# Substitutions in a minibinder against a Parabacteroides RelE/ParE toxin

The target was a type II toxin-antitoxin system RelE/ParE family toxin from Parabacteroides.

Target sequence: MDGQLSRKKVIGSPIYEESLERIFVEGIERFGIFQARKYLEHILNTVEKLENDYPYYPECRHLATKSRMYRNIILDSHLIIYRITEERIEVLDIVHSASSMRKIKQARNIHIE

Starting binder sequence: MFERFKRRMKKFFREIVKVVRKLFGEDSPEAKEIIRILREVVENLSEESFDEAERRAQSFDEESKELLLVVLEVMRNMYRKAKEKEEEKAQ

Computed backbone of the complex, before any changes:
Amino acid sequence: MDGQLSRKKVIGSPIYEESLERIFVEGIERFGIFQARKYLEHILNTVEKLENDYPYYPECRHLATKSRMYRNIILDSHLIIYRITEERIEVLDIVHSASSMRKIKQARNIHIE
Amino acid sequence: MFERFKRRMKKFFREIVKVVRKLFGEDSPEAKEIIRILREVVENLSEESFDEAERRAQSFDEESKELLLVVLEVMRNMYRKAKEKEEEKAQ
């Protein structure tokens, strides 16, 4: 009946959404609209697929927990930080790959209603 | 809700304006028209405003059209999310 327990709803934090907008605008300025669109679509598709793909990305080393709930996706220049809960997948932030350990750890404090 | 959403939209619009002016030149007639179209959407947020802006985008060259359509898509998604939150509160 409901034998598939792998699918979970994906929701993005307000912080993630603002970061993505900034990355998009910076992308237009630096690389032009066509490349910025491609990268934006890549990020959005990757996040959409988390509905099913959430078990397969590595644990975020800076946010180790017993349940290994904090994960990251490594893209070209950025990390997408998300957490797995019983009810849903919460995309917390997207940060530059060179971001400090302190900045990455702060994603733990991001609240999503 | 509308207040926080409107601040986000205005901030995004202002950042887009800076980029458009940098790419096309501050005195470019094309940049001015792109900015005018986007400003009219920001000042009258509705599905109809987005639809009209997309129709106006069709008259631009490929690069400018792509910029307008993608920016409008981002703005429309922000708008629809804000509407969803309002509808959830009304329930």

All structures and binding effects described here were inferred by computation rather than measured.

1. The first variant combined p.Arg4Gln in binder helix 1 with p.Leu67Phe and p.Val74Leu in helix 4. Arg4 had grazed target Pro14, while Leu67 and Val74 had rested on target Ile33 and Phe24, respectively. Carrying these substitutions, the binder was predicted to be weaker than the starting design, which remained the incumbent, or best design so far. The larger side chains reached target Ile28 and Leu40, but binder Glu66 lost its salt bridge to target Arg37. The added bulk may have shifted helix 4.

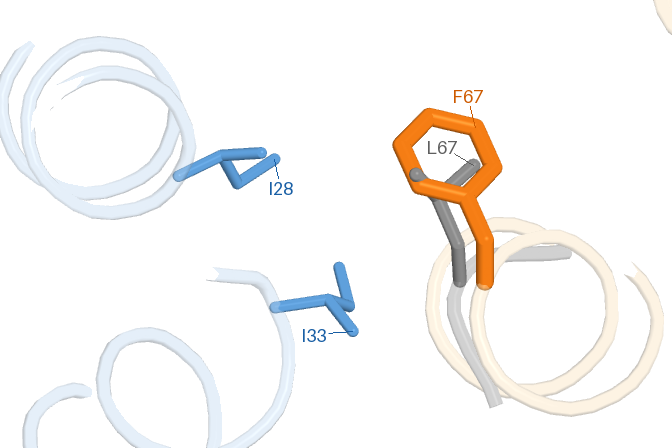
Binder p.Leu67Phe beside target Ile28 and Ile33, with the old side chain gray, the new one orange and target residues blue. The close-ups each come from a single predicted structure, whose polar contacts are dashed; the discussion ignores those that don't recur across predictions.

2. The substitution p.Leu23Arg replaced a helix 1 leucine that had only brushed target Ile28 and Glu29. For the binder in complex with the target, this was a predicted affinity-enhancing change, and it was carried forward. Arg23 hydrogen-bonded to the backbone of target Glu29, and binder Glu62 settled against target Phe34. Arginine probably helped by placing a hydrogen-bond donor, which a leucine side chain lacks, within reach of the backbone.

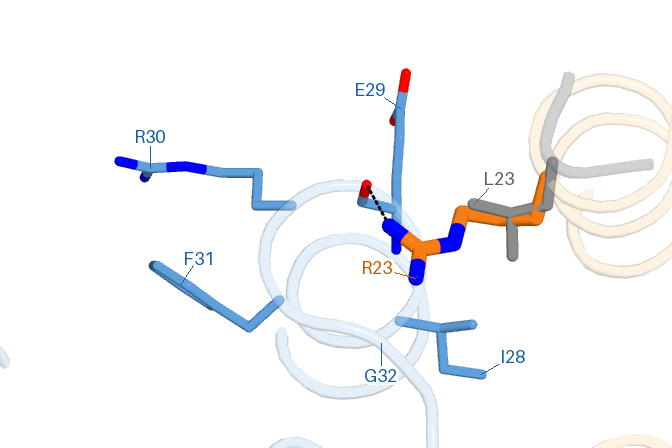
Binder p.Leu23Arg beside the target stretch from Ile28 to Gly32.

3. Next came p.Ile16Tyr, p.Arg23Glu and p.Leu67Met. Ile16 had lightly touched target Val25 and Ile28, Arg23 had bonded to the target's Glu29 backbone, and Leu67 had lain against target Ile33. In this variant, the modelled interaction was greatly weakened, and the incumbent stayed. No reliable bound arrangement emerged, so contacts could not explain the loss. Glu23 would lack arginine's donor groups and might repel target Glu29, but its effect was not isolated.

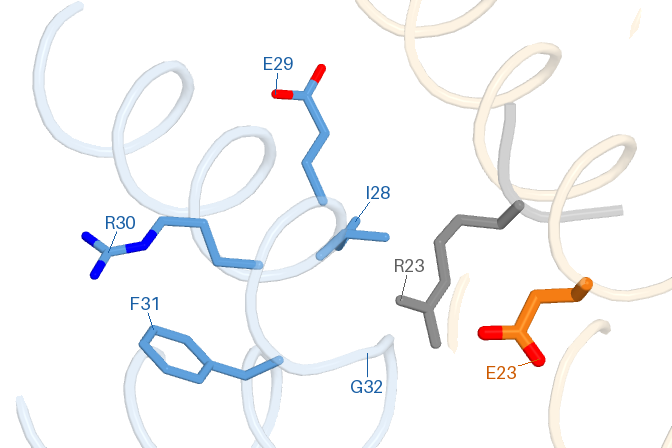
Binder p.Arg23Glu with target Ile28, Glu29, Arg30, Phe31 and Gly32.

4. Helix 4 received p.Glu66Leu, p.Leu67Phe and p.Lys89Glu. Glu66 had contacted target Ile33 and Phe34 and formed a salt bridge with Arg37; Leu67 had touched target Ile33, and Lys89 had no steady partner. The predicted effect on binding was roughly neutral, and nothing was kept. Leu66 and Phe67 both lay on target Ile33 alone. Binder Val74 gained contact with target Phe24, but the polar links to target Glu29 disappeared, and binder Glu73 approached the like-charged target Glu41. Gains and losses may have cancelled.

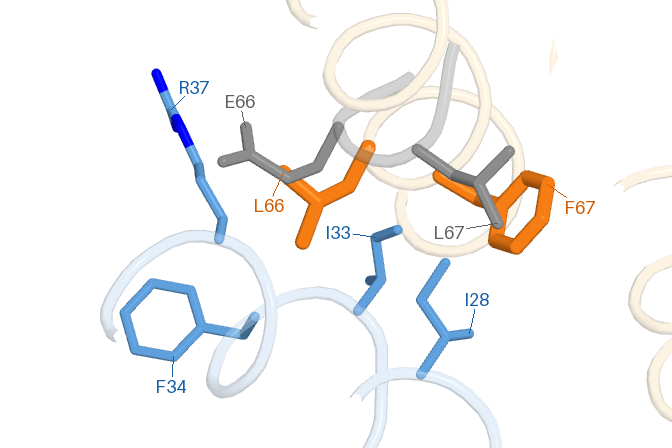
Binder p.Glu66Leu and p.Leu67Phe with target Ile28, Ile33, Phe34 and Arg37.

5. Also in helix 4, p.Val70Thr was paired with p.Met78Ile. Val70 had sat against target Phe24, Ile33 and Arg37, and Met78 against target Glu21. Computed against the incumbent, the outcome was positive for binding, and both substitutions were retained. Thr70 kept target Phe24 and Arg37, Ile78 only skimmed target Glu21, and binder Val74 came onto target Phe24. Threonine, similar to valine in size but polar, may have suited a site between an aromatic ring and a charged group, although neither substitution was tested alone.

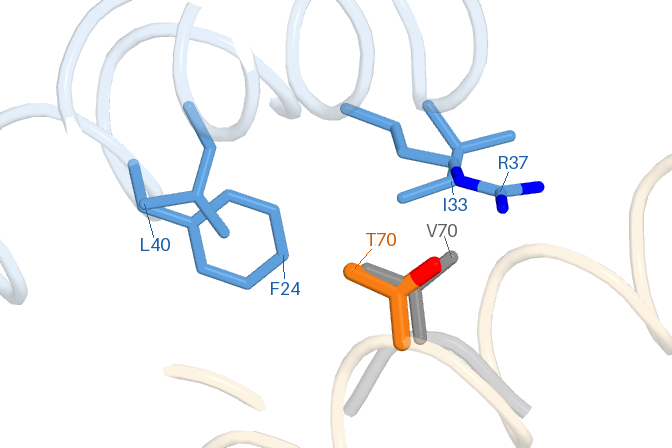
Binder p.Val70Thr among target Phe24, Ile33, Arg37 and Leu40.

6. This variant joined p.Phe12Met, p.Arg23Val and p.Glu63Gln. In helix 1, Phe12 had covered target Glu21, Phe24 and Val25, and Arg23 had engaged target Ile28 and Glu29; in helix 4, Glu63 had met target Phe34. With these substitutions, the binder was expected to be far weaker than the incumbent, which stood. Met12 retained only target Phe24, Val23 had no lasting contact, and Gln63 grazed target Ile33 and Phe34. Thinner packing and the missing backbone hydrogen bond plausibly both contributed.

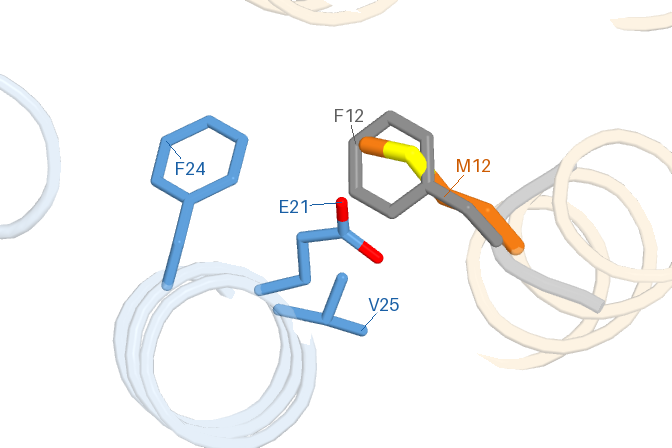
Binder p.Phe12Met facing target Glu21, Phe24 and Val25.

7. The substitutions p.Arg8Trp and p.Lys85Asn came together. Arg8, in helix 1, had lain against target Glu17, Glu18 and Glu21, with salt bridges to Glu17 and Glu21. Lys85, in helix 4, had just reached target Glu113. For the complex, the pair was predicted to reduce affinity sharply, and it was dropped. The binder could not be placed with confidence, leaving no contacts to interpret. A bulky, uncharged ring was presumably a poor match for the acidic cluster.

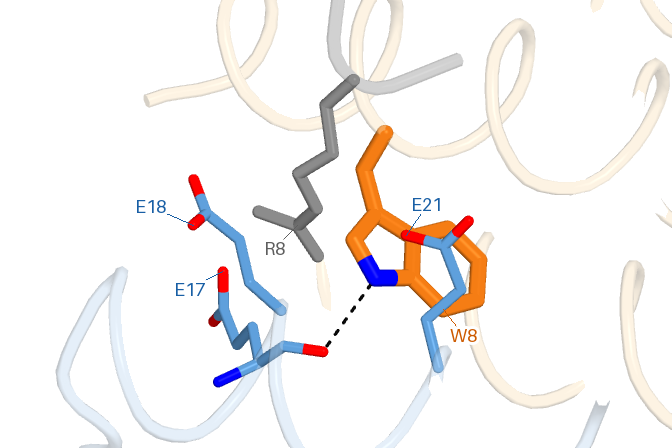
Binder p.Arg8Trp near target Glu17, Glu18 and Glu21.

8. The substitution p.Lys81Glu reversed the charge of a helix 4 lysine that had formed a salt bridge with target Glu17. In this variant, the predicted interaction was essentially preserved, and the incumbent kept Lys81. Glu81 sat near the like charge of target Glu17, and binder Val74 left target Phe24. The contacts did not explain this tolerance, although solvent-exposed charge pairs often contribute little.

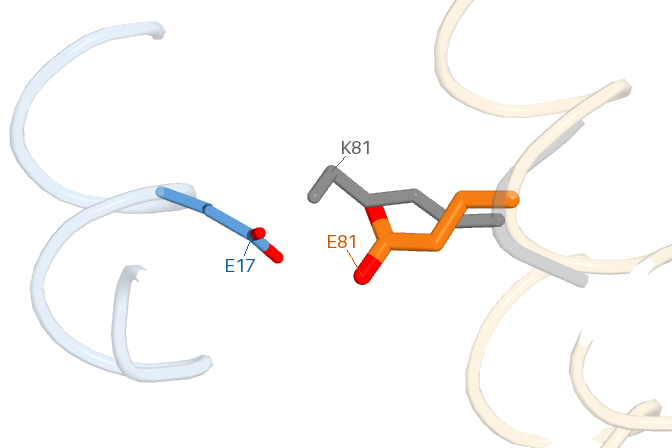
Binder p.Lys81Glu beside target Glu17.

9. In helix 1, p.Lys22Ala shortened a side chain that had rested on target Glu29 and formed a salt bridge with it. Its computed effect on binding was about neutral, and it was not adopted. Ala22 made no steady contact with the target. The bridge therefore seemed dispensable, perhaps because its attraction barely repaid the cost of ordering and desolvating a lysine.

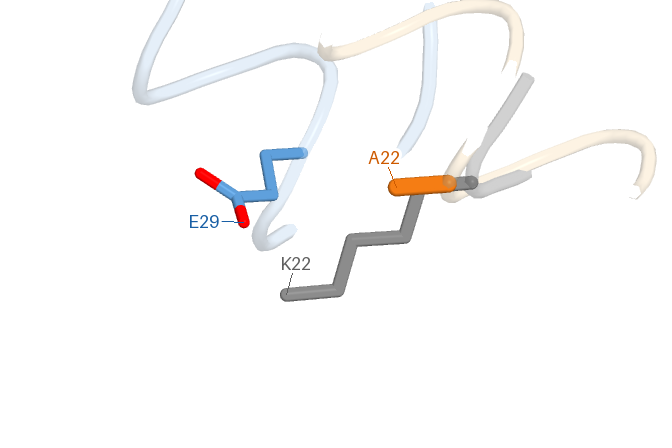
Binder p.Lys22Ala beside target Glu29.

10. The substitution p.Arg4Gln was now tried alone, in an incumbent whose Arg4 leaned on target Pro14. The computed comparison came out approximately flat for binding, and Arg4 stayed. Gln4 had no persistent partner, suggesting that the proline contact mattered little. This also pointed to the helix 4 substitutions as the likelier cause of the loss in variant 1, although the background had since changed.

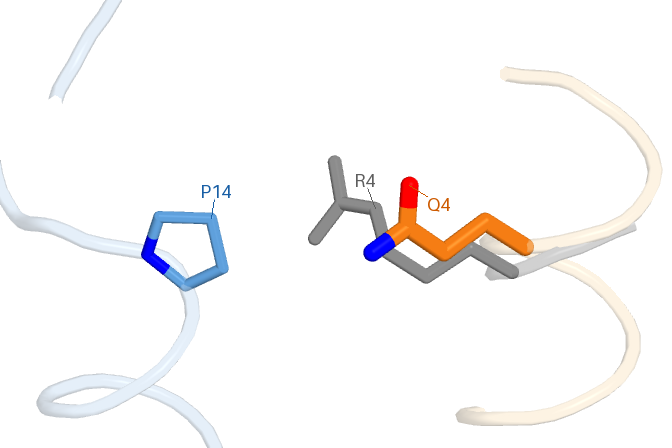
Binder p.Arg4Gln next to target Pro14.

11. This variant combined p.Glu66Tyr and p.Thr70Met, a helical turn apart. Glu66 had touched target Ile33 and Phe34 and paired with Arg37, while Thr70 had contacted target Phe24 and Arg37. Carrying both, the binder was predicted to be much weaker than the incumbent, and neither was kept. Yet Tyr66 lay against target Ile33, Phe34 and Arg37, and Met70 against target Phe24, Ile33 and Arg37. These contacts offered no clear explanation; two enlarged neighbours may have crowded the site.

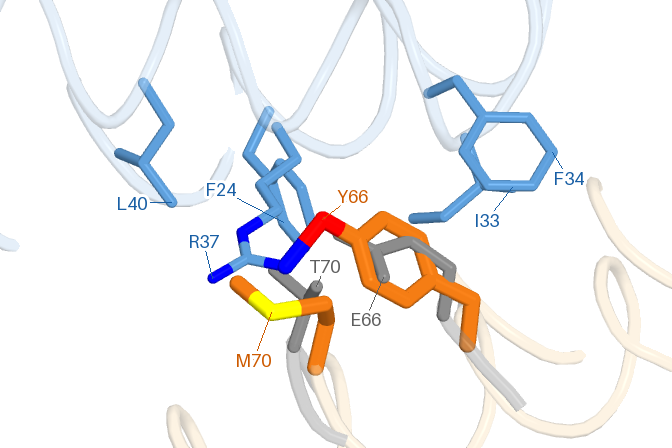
Binder p.Thr70Met and p.Glu66Tyr with target Phe24, Ile33, Phe34, Arg37 and Leu40.

12. Aromatic rings entered helices 1 and 4 through p.Val19Trp and p.Thr70Phe. Val19 had nestled against target Ile28 and Glu29, and Thr70 against target Phe24 and Arg37. For the binder in complex with the target, the change was modelled as strongly affinity-reducing, and the incumbent remained. No dependable structure of the complex was obtained. One or both rings probably exceeded the space that the small residues had occupied.

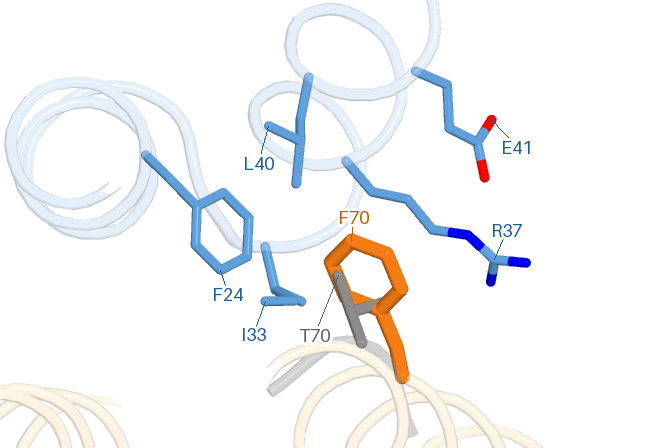
Binder p.Thr70Phe among target Phe24, Ile33, Arg37, Leu40 and Glu41.

13. The single substitution p.Arg8Ala replaced the arginine that had touched target Glu18 and bridged to target Glu17 and Glu21. In this variant, the computed interaction was weakened, so Arg8 was retained. Ala8 had no stable contact, and binder Val74 slipped off target Phe24. Unlike the lysines at binder positions 22 and 81, this cation appeared to matter, probably because it engaged a whole cluster of carboxylates.

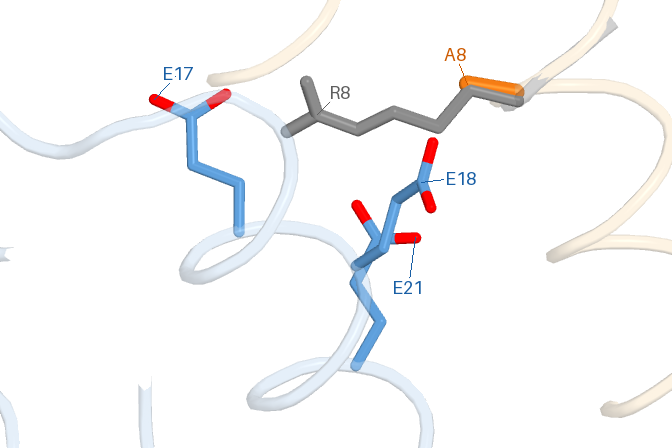
Binder p.Arg8Ala facing target Glu17, Glu18 and Glu21.

14. Next, p.Lys6Glu and p.Glu15Asp in helix 1 accompanied p.Glu66Met. Lys6 had no regular partner, Glu15 had rested on target Val25, and Glu66 had met target Ile33 and Phe34 while bridging to Arg37. The predicted effect on binding was positive, and all three entered the incumbent. Glu6 still had no partner, Asp15 kept target Val25, and Met66 lay along target Ile33, Phe34 and Arg37. A flexible nonpolar chain may have suited this largely hydrophobic patch better than a carboxylate, though its contribution was not isolated.

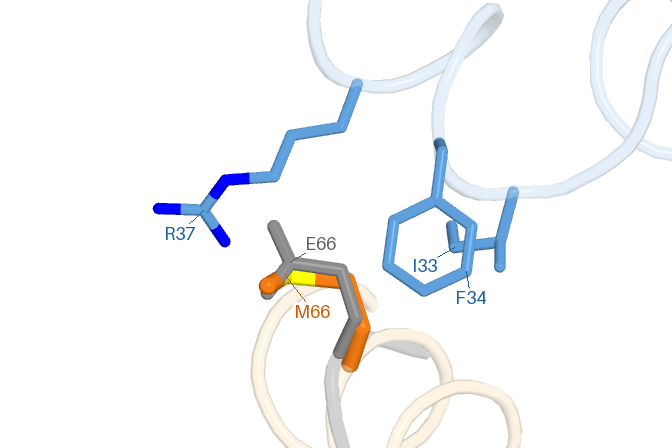
Binder p.Glu66Met with target Ile33, Phe34 and Arg37.

15. This variant carried p.Arg8Tyr, p.Phe12Trp and p.Lys81Gln. Arg8 had bridged to target Glu17 and Glu21, Phe12 had covered target Glu21, Phe24 and Val25, and Lys81 had paired with target Glu17. Computed against the incumbent, the outcome was strongly negative for binding, and the variant was discarded. Tyr8 hydrogen-bonded to the backbone of target Glu17, a residue that Gln81 only grazed and that gained a salt bridge from binder Arg4. Binder positions 12, 15 and 16 all lost target Val25. The new bonds apparently could not offset the loss of Arg8 and the looser packing of helix 1.

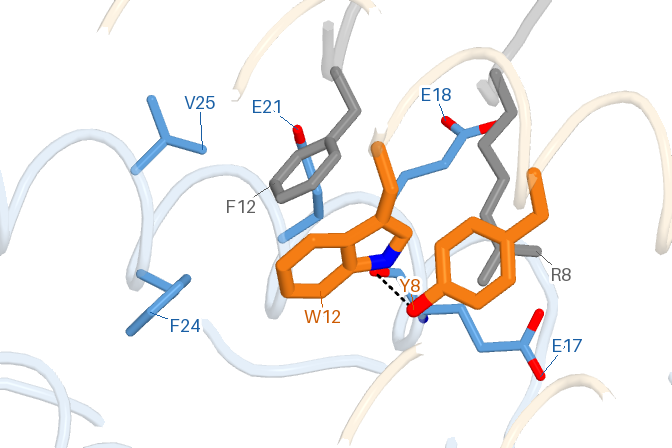
Binder p.Arg8Tyr and p.Phe12Trp with target Glu17, Glu18, Glu21, Phe24 and Val25.

16. Helix 4 received p.Glu62Tyr and p.Thr70Glu. Glu62 had skimmed target Phe34, while Thr70 had touched target Phe24 and, in this incumbent, hydrogen-bonded to target Arg37. For the complex, this was a predicted affinity-reducing change, and it was not kept. Tyr62 settled on target Phe34, and Glu70 added contact with target Ile33 and a salt bridge to Arg37, but binder Arg8 lost packing against target Glu17. Confining a larger, charged group beside target Phe24 may have cost more than the bridge returned.

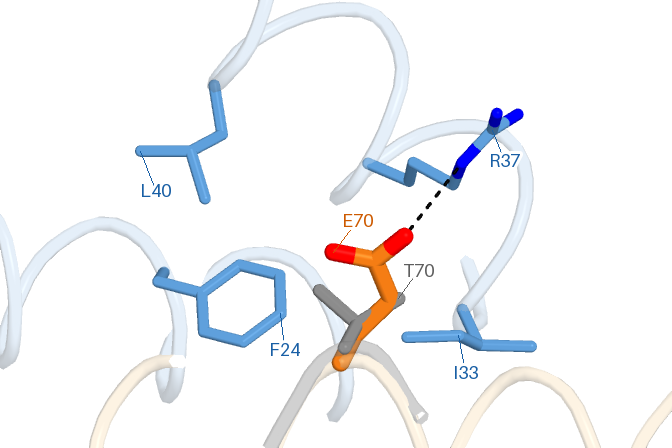
Binder p.Thr70Glu among target Phe24, Ile33, Arg37 and Leu40.

17. The substitutions p.Arg8Glu, p.Arg23Gln and p.Leu67Ala were combined. Arg8 had engaged the target's acidic cluster, Arg23 its Glu29 backbone, and Leu67 its Ile33. In this variant, the predicted interaction was severely weakened, and the incumbent held. The binder's placement was too uncertain for contacts to be assigned. Repulsion between Glu8 and the target glutamates was a plausible cause, possibly compounded by the shorter side chains at the other two positions.

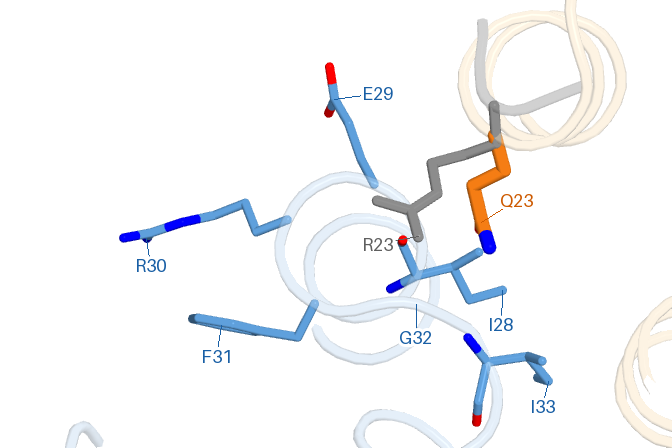
Binder p.Arg23Gln, overlaid on the incumbent's pose, beside target residues Ile28 to Ile33.

18. The substitution p.Asp15Trp enlarged a helix 1 residue that had contacted target Val25. Its expected effect on binding was close to neutral, and Asp15 stayed. Trp15 spread over target Glu18, Glu21, Arg22 and Val25, and binder Lys11 gained a salt bridge to target Glu18. However, binder Arg8 lost its packing against target Glu18, and binder Val74 and Ile78 left target Glu21. The ring seemed to redistribute contacts without a net benefit.

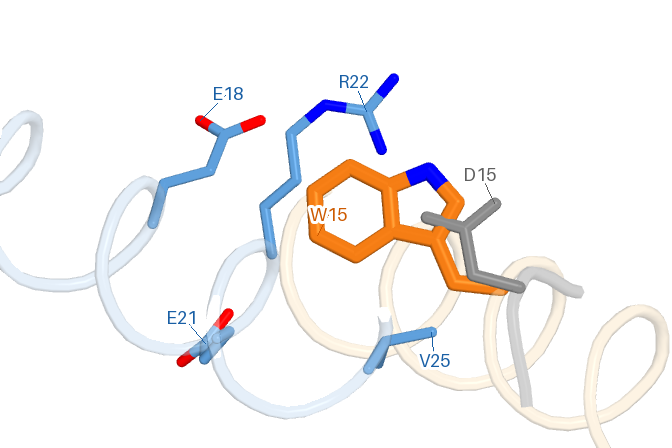
Binder p.Asp15Trp with target Glu18, Glu21, Arg22 and Val25.

The best design overall was variant 14, carrying p.Lys6Glu, p.Glu15Asp, p.Leu23Arg, p.Glu66Met, p.Val70Thr and p.Met78Ile. It was predicted to bind far better than the starting design, and its interface was modelled with confidence.

Final binder sequence: MFERFERRMKKFFRDIVKVVRKRFGEDSPEAKEIIRILREVVENLSEESFDEAERRAQSFDEESKMLLLTVLEVMRNIYRKAKEKEEEKAQ

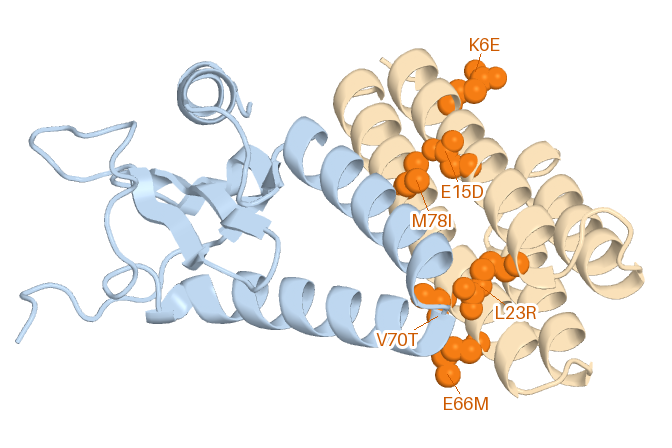
The whole final complex, with the target pale blue, the binder pale orange and the side chains that differ from the start as orange spheres.

The predictions favored an interface carried by binder helices 1 and 4. The clearest evidence, from single substitutions, supported arginine at binder position 8, facing target Glu17, Glu18 and Glu21, and arginine at position 23, reaching the target's Glu29 backbone. Between them, binder Phe12, Ile16 and Val19 supplied nonpolar packing over target Phe24, Val25 and Ile28. Every variant that altered one of these three was predicted to be much weaker, though each carried other substitutions too.

On helix 4, where the evidence came mostly from combinations, the predictions favored a small residue such as threonine at binder position 70, between target Phe24 and Arg37. They also favored flexible methionine at 66 over target Ile33 and Phe34, with leucine retained at 67. Binder positions 4, 15, 22 and 81 each tolerated a substantial change, so a contact or salt bridge did not by itself mark a residue as important. The predictions argued against replacing either key arginine, putting a bulky or acidic side chain at position 70, and enlarging residues that already lay against the target's hydrophobic centre.